The target is a PduT-like ethanolamine utilization protein from Peptoniphilus, or possibly one domain of it.

Target sequence: MNKSFILIEFNQISKSYEILNNILLNYPVKIFLSKNICPGRILFILEGFDSDLISINIFCKDNHVNSDLVLNISKDIIKIINKNPSFKNFSSLFVLESKNSITAIKAADICNKYSNINLLKIQINLGLFGKGLFFAQGELSSTKQCSKLISKFFNENDIINTSIIERPTQELLKII

Starting minibinder sequence: HNEDEIELTKIEIAMVQEEAEILERVIEEYYRPIRRGPGDNDPRTRFKRRIYARVKKILMELQEELRELQAELERLKQ

The predicted pose of the binder on its target:
């Protein structure tokens, strides 16, 4: 069963705890992830019922808090954030670099739903300064399909670059 | 060439349909009963009624987008 998530970004870490506590007091949601994503910014990912997350998103927008609602996303997408990859035997590697973290998460979900790929990694951390990275493997036709999906469904301004790497070396795969 | 566009349009239709179905379910199961409740001026009920209006507007926009995509798909198949 797919779950829904809300991503909330703050530029003031101290204020973020005040607002987050208010959300937790008023809604039965769980903190799925709390992560510093660059100096002075923190990302929270909350898991909950669709109705509660919709209400939280509207509350955030009314209070000028940057939030993005992601409905019906596979829980497995969120669980691979900053995790070590589990490789399978495929001939091609797809890499997406995005200007923001939510774009990488949404791109991974769309590619996983509409292309036959093995999800490897979604990376969001301080070294990326708020950018996102998404890694997947598949046969060449599947990684080409990912490129088509990204071109169709994402704003060009949110995507820094996509790459398809055929027959990636084992040395390359080890550093992912 | 047209086969790629047809496939991507079908995917877009599926994505919009899924979002619309989620909003329809949320409206029917959660927000519609609150909207029809006895006249209640408490701030939580007023907030939920505002959310209901916003969600209904989003659903109407998705339904219009869906109609446009279905028309585009038919055009591409010609």
């Amino acid at each position: 069963m797919n779950k829904s998530f809300i991503l909330i970004e703050f530029n003031q870490i101290s204020k973020s705890y005040e607002i987050l506590n208010n959300i937790l007091l008023n809604y039965p949601v769980k903190i799925f992830l709390s992560k510093n994503i660059c100096p002075g910014r923190i990302l929270f990912i909350l898991e909950g019922f669709d109705s509660d997350l919709i209400s939280i998103n509207i509350f955030c927008k009314d209070n000028h808090v940057n939030s993005d609602l992601v409905l019906n996303i596979s829980k497995d997408i969120i669980k691979i954030i900053n995790k070590n990859p589990s490789f399978k035997n495929f001939s091609s590697l797809f890499v997406l670099e995005s200007k923001n973290s939510i774009t990488a998460i949404k791109a991974a979900d769309i590619c996983n739903k509409y292309s036959n790929i093995n999800l490897l990694k979604i990376q969001i951390n301080l070294g990326l300064f708020g950018k996102g990275l998404f890694f997947a493997q598949g046969e060449l036709s599947s990684t080409k399909q990912c490129s088509k999906l990204i071109s169709k469904f994402f704003n060009e301004n949110d995507i820094i670059n996509t790459s398809i790497i055929e027959r990636p070396t084992q040395e390359l795969l080890k550093i992912i | 060439h047209n086969e790629d566009e047809i496939e991507l349009t079908k995917i877009e239709i599926a994505m919009v349909q899924e979002e619309a179905e989620i909003l329809e379910r949320v409206i029917e199961e959660y927000y519609r009963p609150i909207r029809r409740g006895p006249g209640d001026n408490d701030p939580r009920t007023r907030f939920k009624r505002r959310i209901y209006a916003r969600v209904k507007k989003i659903l109407m926009e998705l339904q219009e987008e869906l109609r446009e995509l279905q028309a585009e798909l038919e055009r591409l198949k010609q």

All structures and binding outcomes here are computational predictions, not measurements.

The first trial makes three mutations in the binder, I11E, M15W and R54T, and is predicted to impair binding. In the parent, I11 and M15 on helix 1 rest against a greasy patch around the target's Y114 and F153. Glutamate brings a charge into this patch and loses the target's L149, while tryptophan leaves Y114 for D109 and K113. On helix 2, threonine cannot keep R54's salt bridge to the target's D62. Any of these could be costly, and the starting design remains the parent.

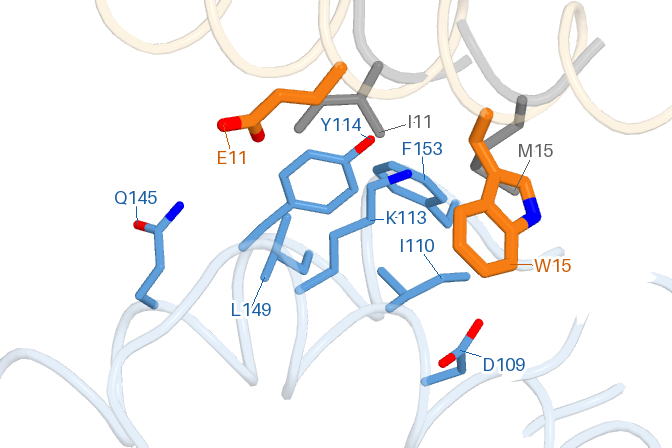
M15W and I11E beside the target's I110, Y114, L149 and F153, with old side chains in gray, new ones in orange and target residues in blue. Only one of the repeated predictions is pictured each time, with dashes for its possible hydrogen bonds; the text goes by what most predictions agree on, which may be fewer bonds.

Y30F, Y31D and F47Q together leave predicted binding about the same. Phenylalanine sits against the target's S51 as tyrosine did. Aspartate gives up Y31's hydrogen bond to the target's S55, and F47 had only grazed the target. A new hydrogen bond from the binder's E29 to the target's S51 may compensate. The parent is kept.

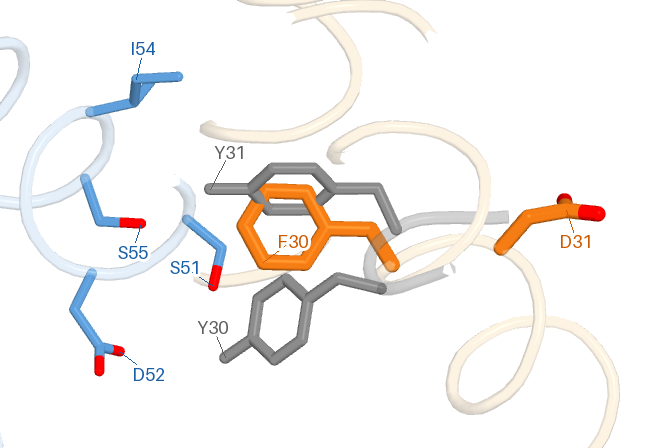
Y30F and Y31D near the target's S51, I54 and S55.

With L8A, E19D and R54H, the design is predicted to bind far more weakly and is dropped. It cannot be placed reliably on the target, so only the old contacts offer clues. L8 lay against the target's K152, and alanine has much less surface to offer. Histidine, shorter than arginine and mostly uncharged, is unlikely to preserve the salt bridge to the target's D62. E19 was only marginally involved.

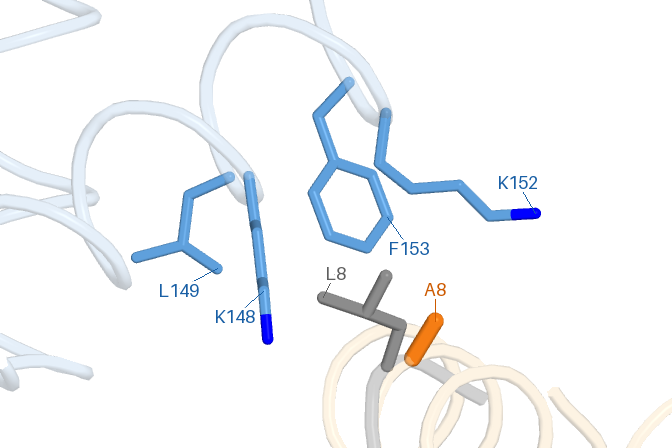
L8A beside the target's K148, L149, K152 and F153.

The next trial, A14E, R25K and Y31L, makes little difference to predicted binding. Position 14 still just brushes the target's Y114. Lysine loses R25's salt bridge to the target's D50, and leucine loses Y31's hydrogen bond to the target's S55. Both polar links appear dispensable, perhaps because water can serve those groups about as well. The parent is unchanged.

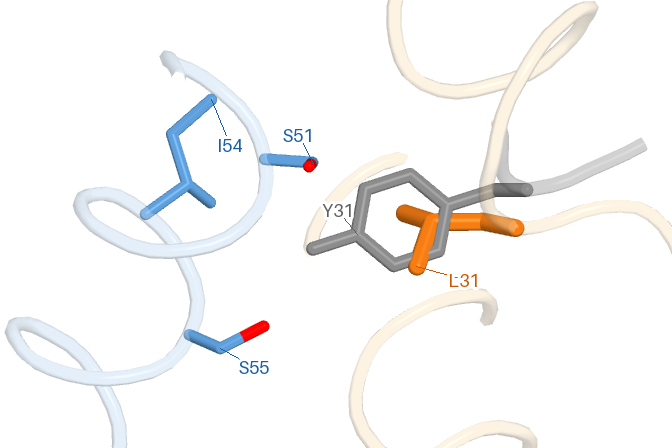
Y31L near the target's S51, I54 and S55.

L23Y, R50Y and I51L are predicted to improve binding. Tyrosine at 23 keeps leucine's contact with the target's I54, and leucine at 51 covers the target's S55 and I58 as isoleucine did. The clearest gain is at 50, where arginine had no lasting contact and tyrosine hydrogen bonds to the target's D62. That second partner for the aspartate may help, though no mutation is tested alone. All three enter the new parent.

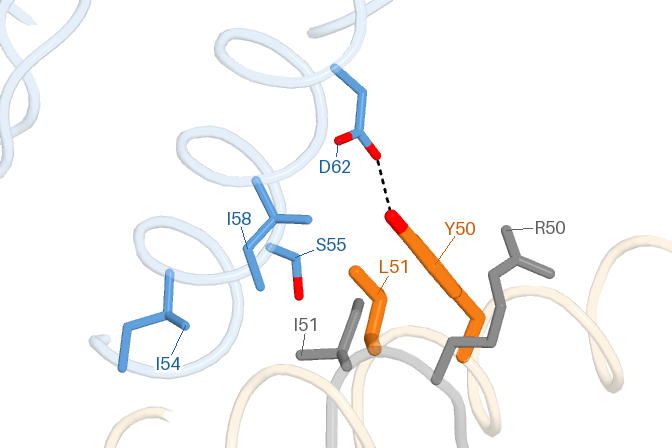
I51L and R50Y beside the target's I54, S55, I58 and D62.

Y23W, F47L and R54E are predicted to impair binding severely and are discarded. Tryptophan reaches the target's L71 as well as I54, and position 47 loses only a faint contact. The likelier problem is at 54, where glutamate still touches the target's I58 but replaces the salt bridge with a like charge near D62.

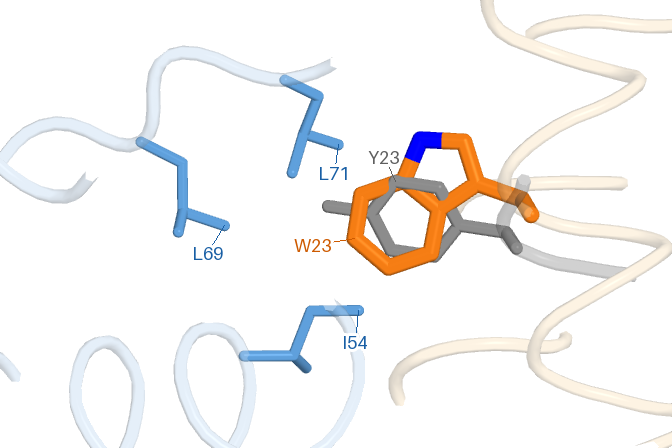
Y23W beside the target's I54, L69 and L71.

A design carrying E12V, E18Y and R44N is predicted to bind more weakly. Valine keeps the contact with the target's F153 and adds K152, and R44 was barely engaged. Tyrosine at 18 still touches the target's N72 but loses both glutamate's hydrogen bond to it and the salt bridge to K113. This polar spot may suit a carboxylate better than a ring. The parent stays.

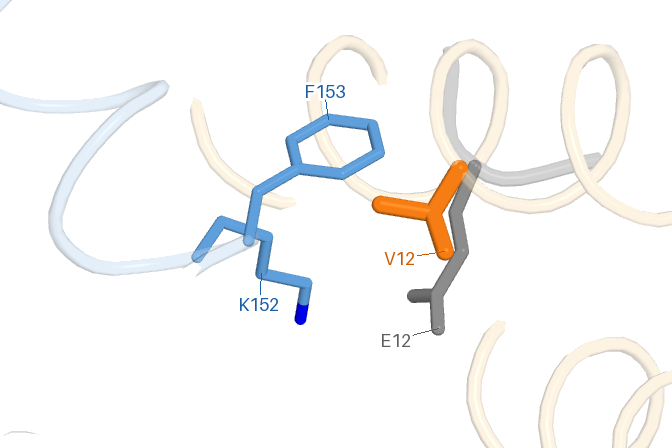
E12V beside the target's K152 and F153.

Combining I11M, Y23L and R54F is predicted to impair binding greatly, and no reliable bound structure emerges. Leucine at 23 was tolerated in the starting design, so suspicion falls on the other two. Flexible methionine may fit the target's Y114 and F153 less well than branched isoleucine, and phenylalanine has no charge to offer the target's D62. None is carried forward.

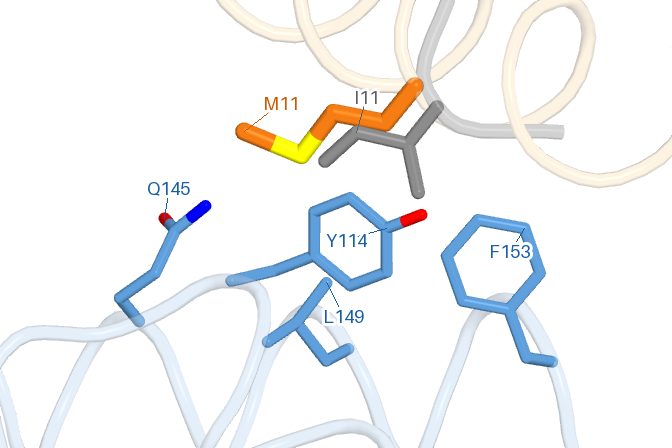
I11M among the target's Y114, Q145, L149 and F153.

P33F, V55I and E61Q give a design predicted to bind more tightly, and it becomes the parent. The mutated residues' contacts do not explain why: 33 and 61 stay clear of the target, and 55 still only skims its I54 and I58. Nearby, the binder's E29 and Y30 gain hydrogen bonds to the target's S51, while the binder's Y31 loses its bond to S55. Removing proline may let the end of helix 1 settle differently.

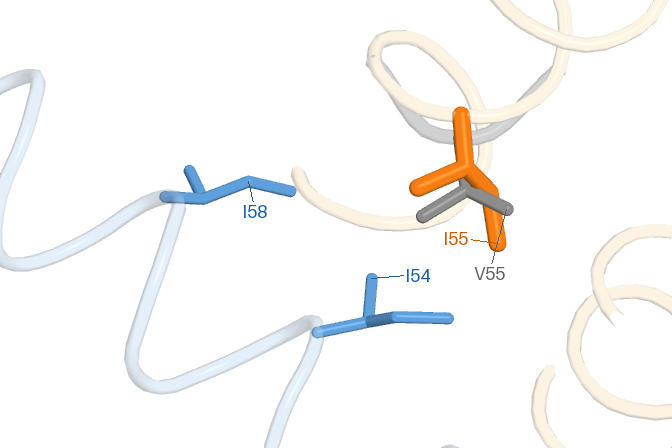
V55I near the target's I54 and I58.

After E12A, Y50S and I55F, predicted binding weakens. Alanine still touches the target's F153, and phenylalanine makes fuller contact with its I54 and I58. Serine, however, loses Y50's hydrogen bond to the target's D62, presumably because its hydroxyl cannot reach. The binder's hydrogen bonds to S51 also disappear, though Y30 finds the target's S55 instead. The parent is retained.

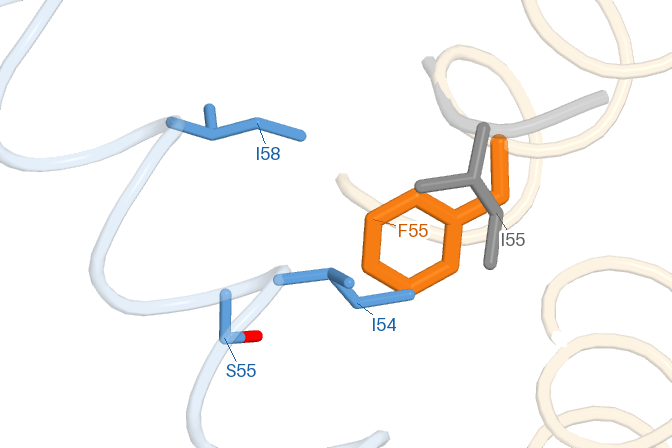
I55F beside the target's I54, S55 and I58.

E5R, E12P and Y23K are predicted to bind much more weakly than the parent and are set aside. Arginine removes E5's salt bridge and brings a positive charge near the target's K152. Proline still touches the target's F153 but probably distorts helix 1, which would fit the binder's L8 coming away from K152. Lysine keeps contact with the target's I54, at the price of a charge beside a hydrophobic side chain.

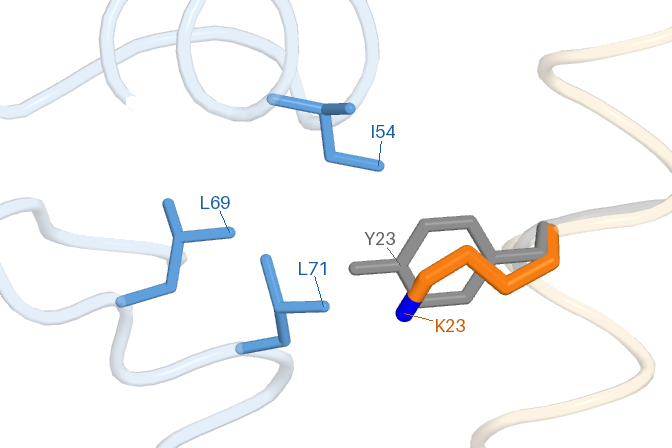
Y23K beside the target's I54, L69 and L71.

The trial of Y23G, R25Q and L51Y is predicted to impair binding sharply. Glycine loses the target's I54 and tends to destabilize helices. Glutamine loses the salt bridge to the target's D50, although that seemed dispensable earlier. Tyrosine at 51 keeps the target's I58 but loses S55, and its bulk may disturb the neighboring Y50, whose bond to the target's D62 disappears. The parent stands.

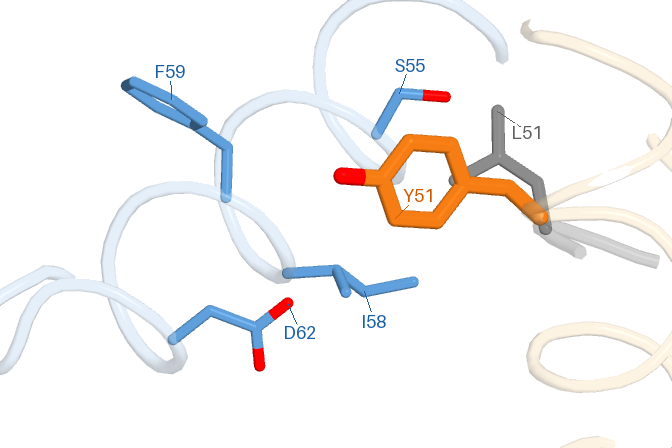
L51Y beside the target's S55, I58, F59 and D62.

H1G, Y30F and F47N are predicted to improve binding. Phenylalanine at 30 trades a hydrogen bond to the backbone of the target's S51 for packing against that residue, and the binder's Y23 now reaches the target's L71. Position 1 makes no contact, and 47 remains peripheral. Y30F was also in an earlier, neutral trial, so the gain may depend on its companions or on the changed parent. All three are carried forward.

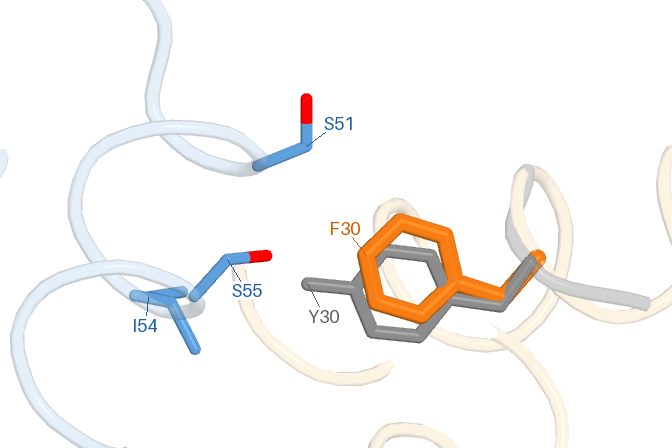
Y30F near the target's S51, I54 and S55.

With L8F, I22M and I55M, the binder is predicted to bind more weakly, and the parent is kept. Phenylalanine spreads from the target's K152 onto K148, L149 and F153. Methionine at 22 swaps the target's N72 for I54, while 55 keeps its partners. Elsewhere, polar links come and go, and the binder's M15 loses the target's Y114 and its Y23 loses L71. The new side chains may shift helix 1 from a better fit.

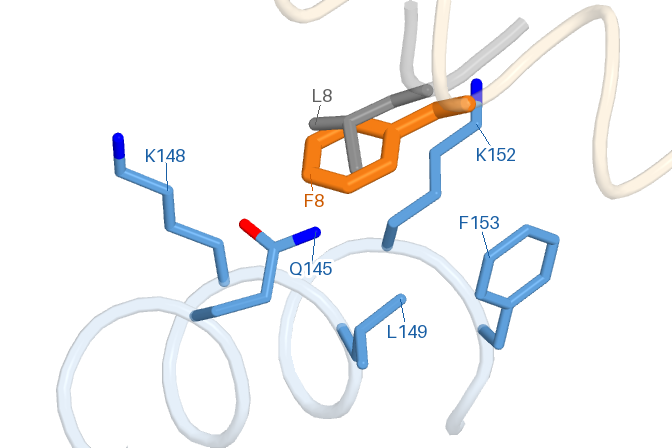
L8F among the target's Q145, K148, L149, K152 and F153.

E5Q, I13V and K77Q leave predicted binding essentially unchanged, so they are not adopted. Positions 13 and 77 do not engage the target. Glutamine loses E5's salt bridge to the target's K152, but the binder's E12 takes it over, suggesting that either acid will do. The binder's E18 also loses its salt bridge to the target's K113 without a net penalty.

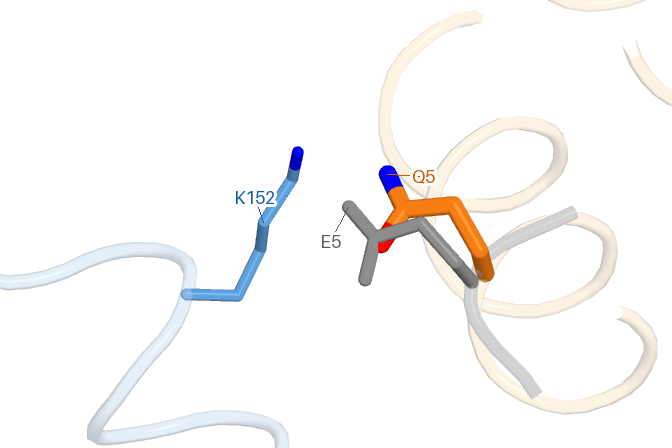
E5Q near the target's K152.

E12R, Y23K and E29A are predicted to impair binding and are rejected. Arginine still lies against the target's F153 but puts a positive charge near K152. Lysine only grazes the target's I54 and L71, which tyrosine covered, and alanine cannot keep E29's hydrogen bond to the target's S51. All three are plausible contributors.

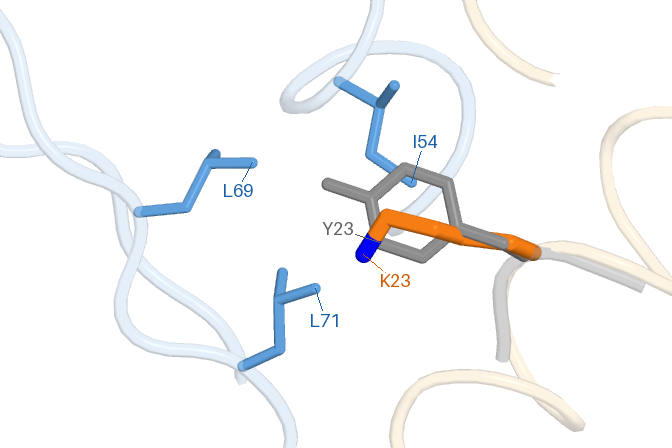
Y23K near the target's I54, L69 and L71.

The best design overall carries H1G, L23Y, Y30F, P33F, F47N, R50Y, I51L, V55I and E61Q. It is predicted to bind far more tightly than the start, with a confidently modelled interface.

Final sequence: GNEDEIELTKIEIAMVQEEAEIYERVIEEFYRFIRRGPGDNDPRTRNKRYLYARIKKILMQLQEELRELQAELERLKQ

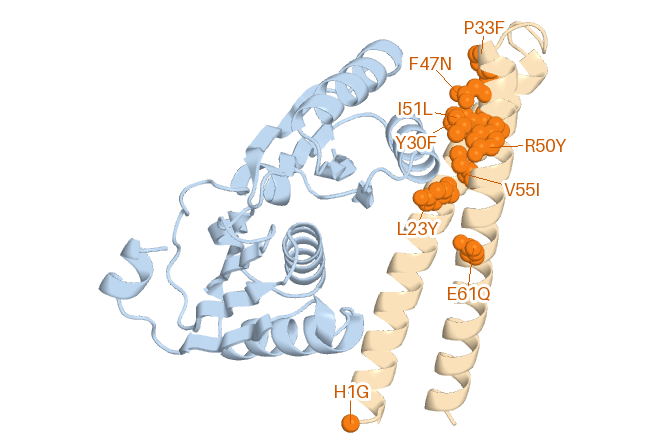
The final complex, with the target in pale blue, the binder in pale orange and side chains that differ from the start as orange spheres.

Because mutations always came in groups, the preferences at single positions are inferences. The predictions favor hydrophobic side chains of moderate size on two target surfaces. The binder's I11 and M15 cover the patch formed by the target's I110, Y114 and F153, with L8 against the target's K152 alongside. The binder's I22, Y23, V26, L51 and I55 cover the stretch around the target's I54, I58 and L71, where tyrosine suits position 23. At the edge, the binder's E29 and F30 meet the target's S51.

Among polar contacts, the predictions most consistently favor arginine at binder position 54, joined by Y50 in holding the target's D62. Every trial that replaces either is predicted to bind more weakly. They also favor acids at binder positions 4, 5 and 12 near the target's K148 and K152, and glutamate at 18 facing the target's N72 and K113, although individual salt bridges there can come and go.

The predictions disfavor like charges near the target's D62 or K152, charges at binder positions 11 and 23, and proline or glycine in the contacting part of helix 1. Extra bulk is no sure gain either: larger rings at binder positions 8, 15, 23 and 55 touch more of the target, yet each belongs to a design predicted to bind more weakly.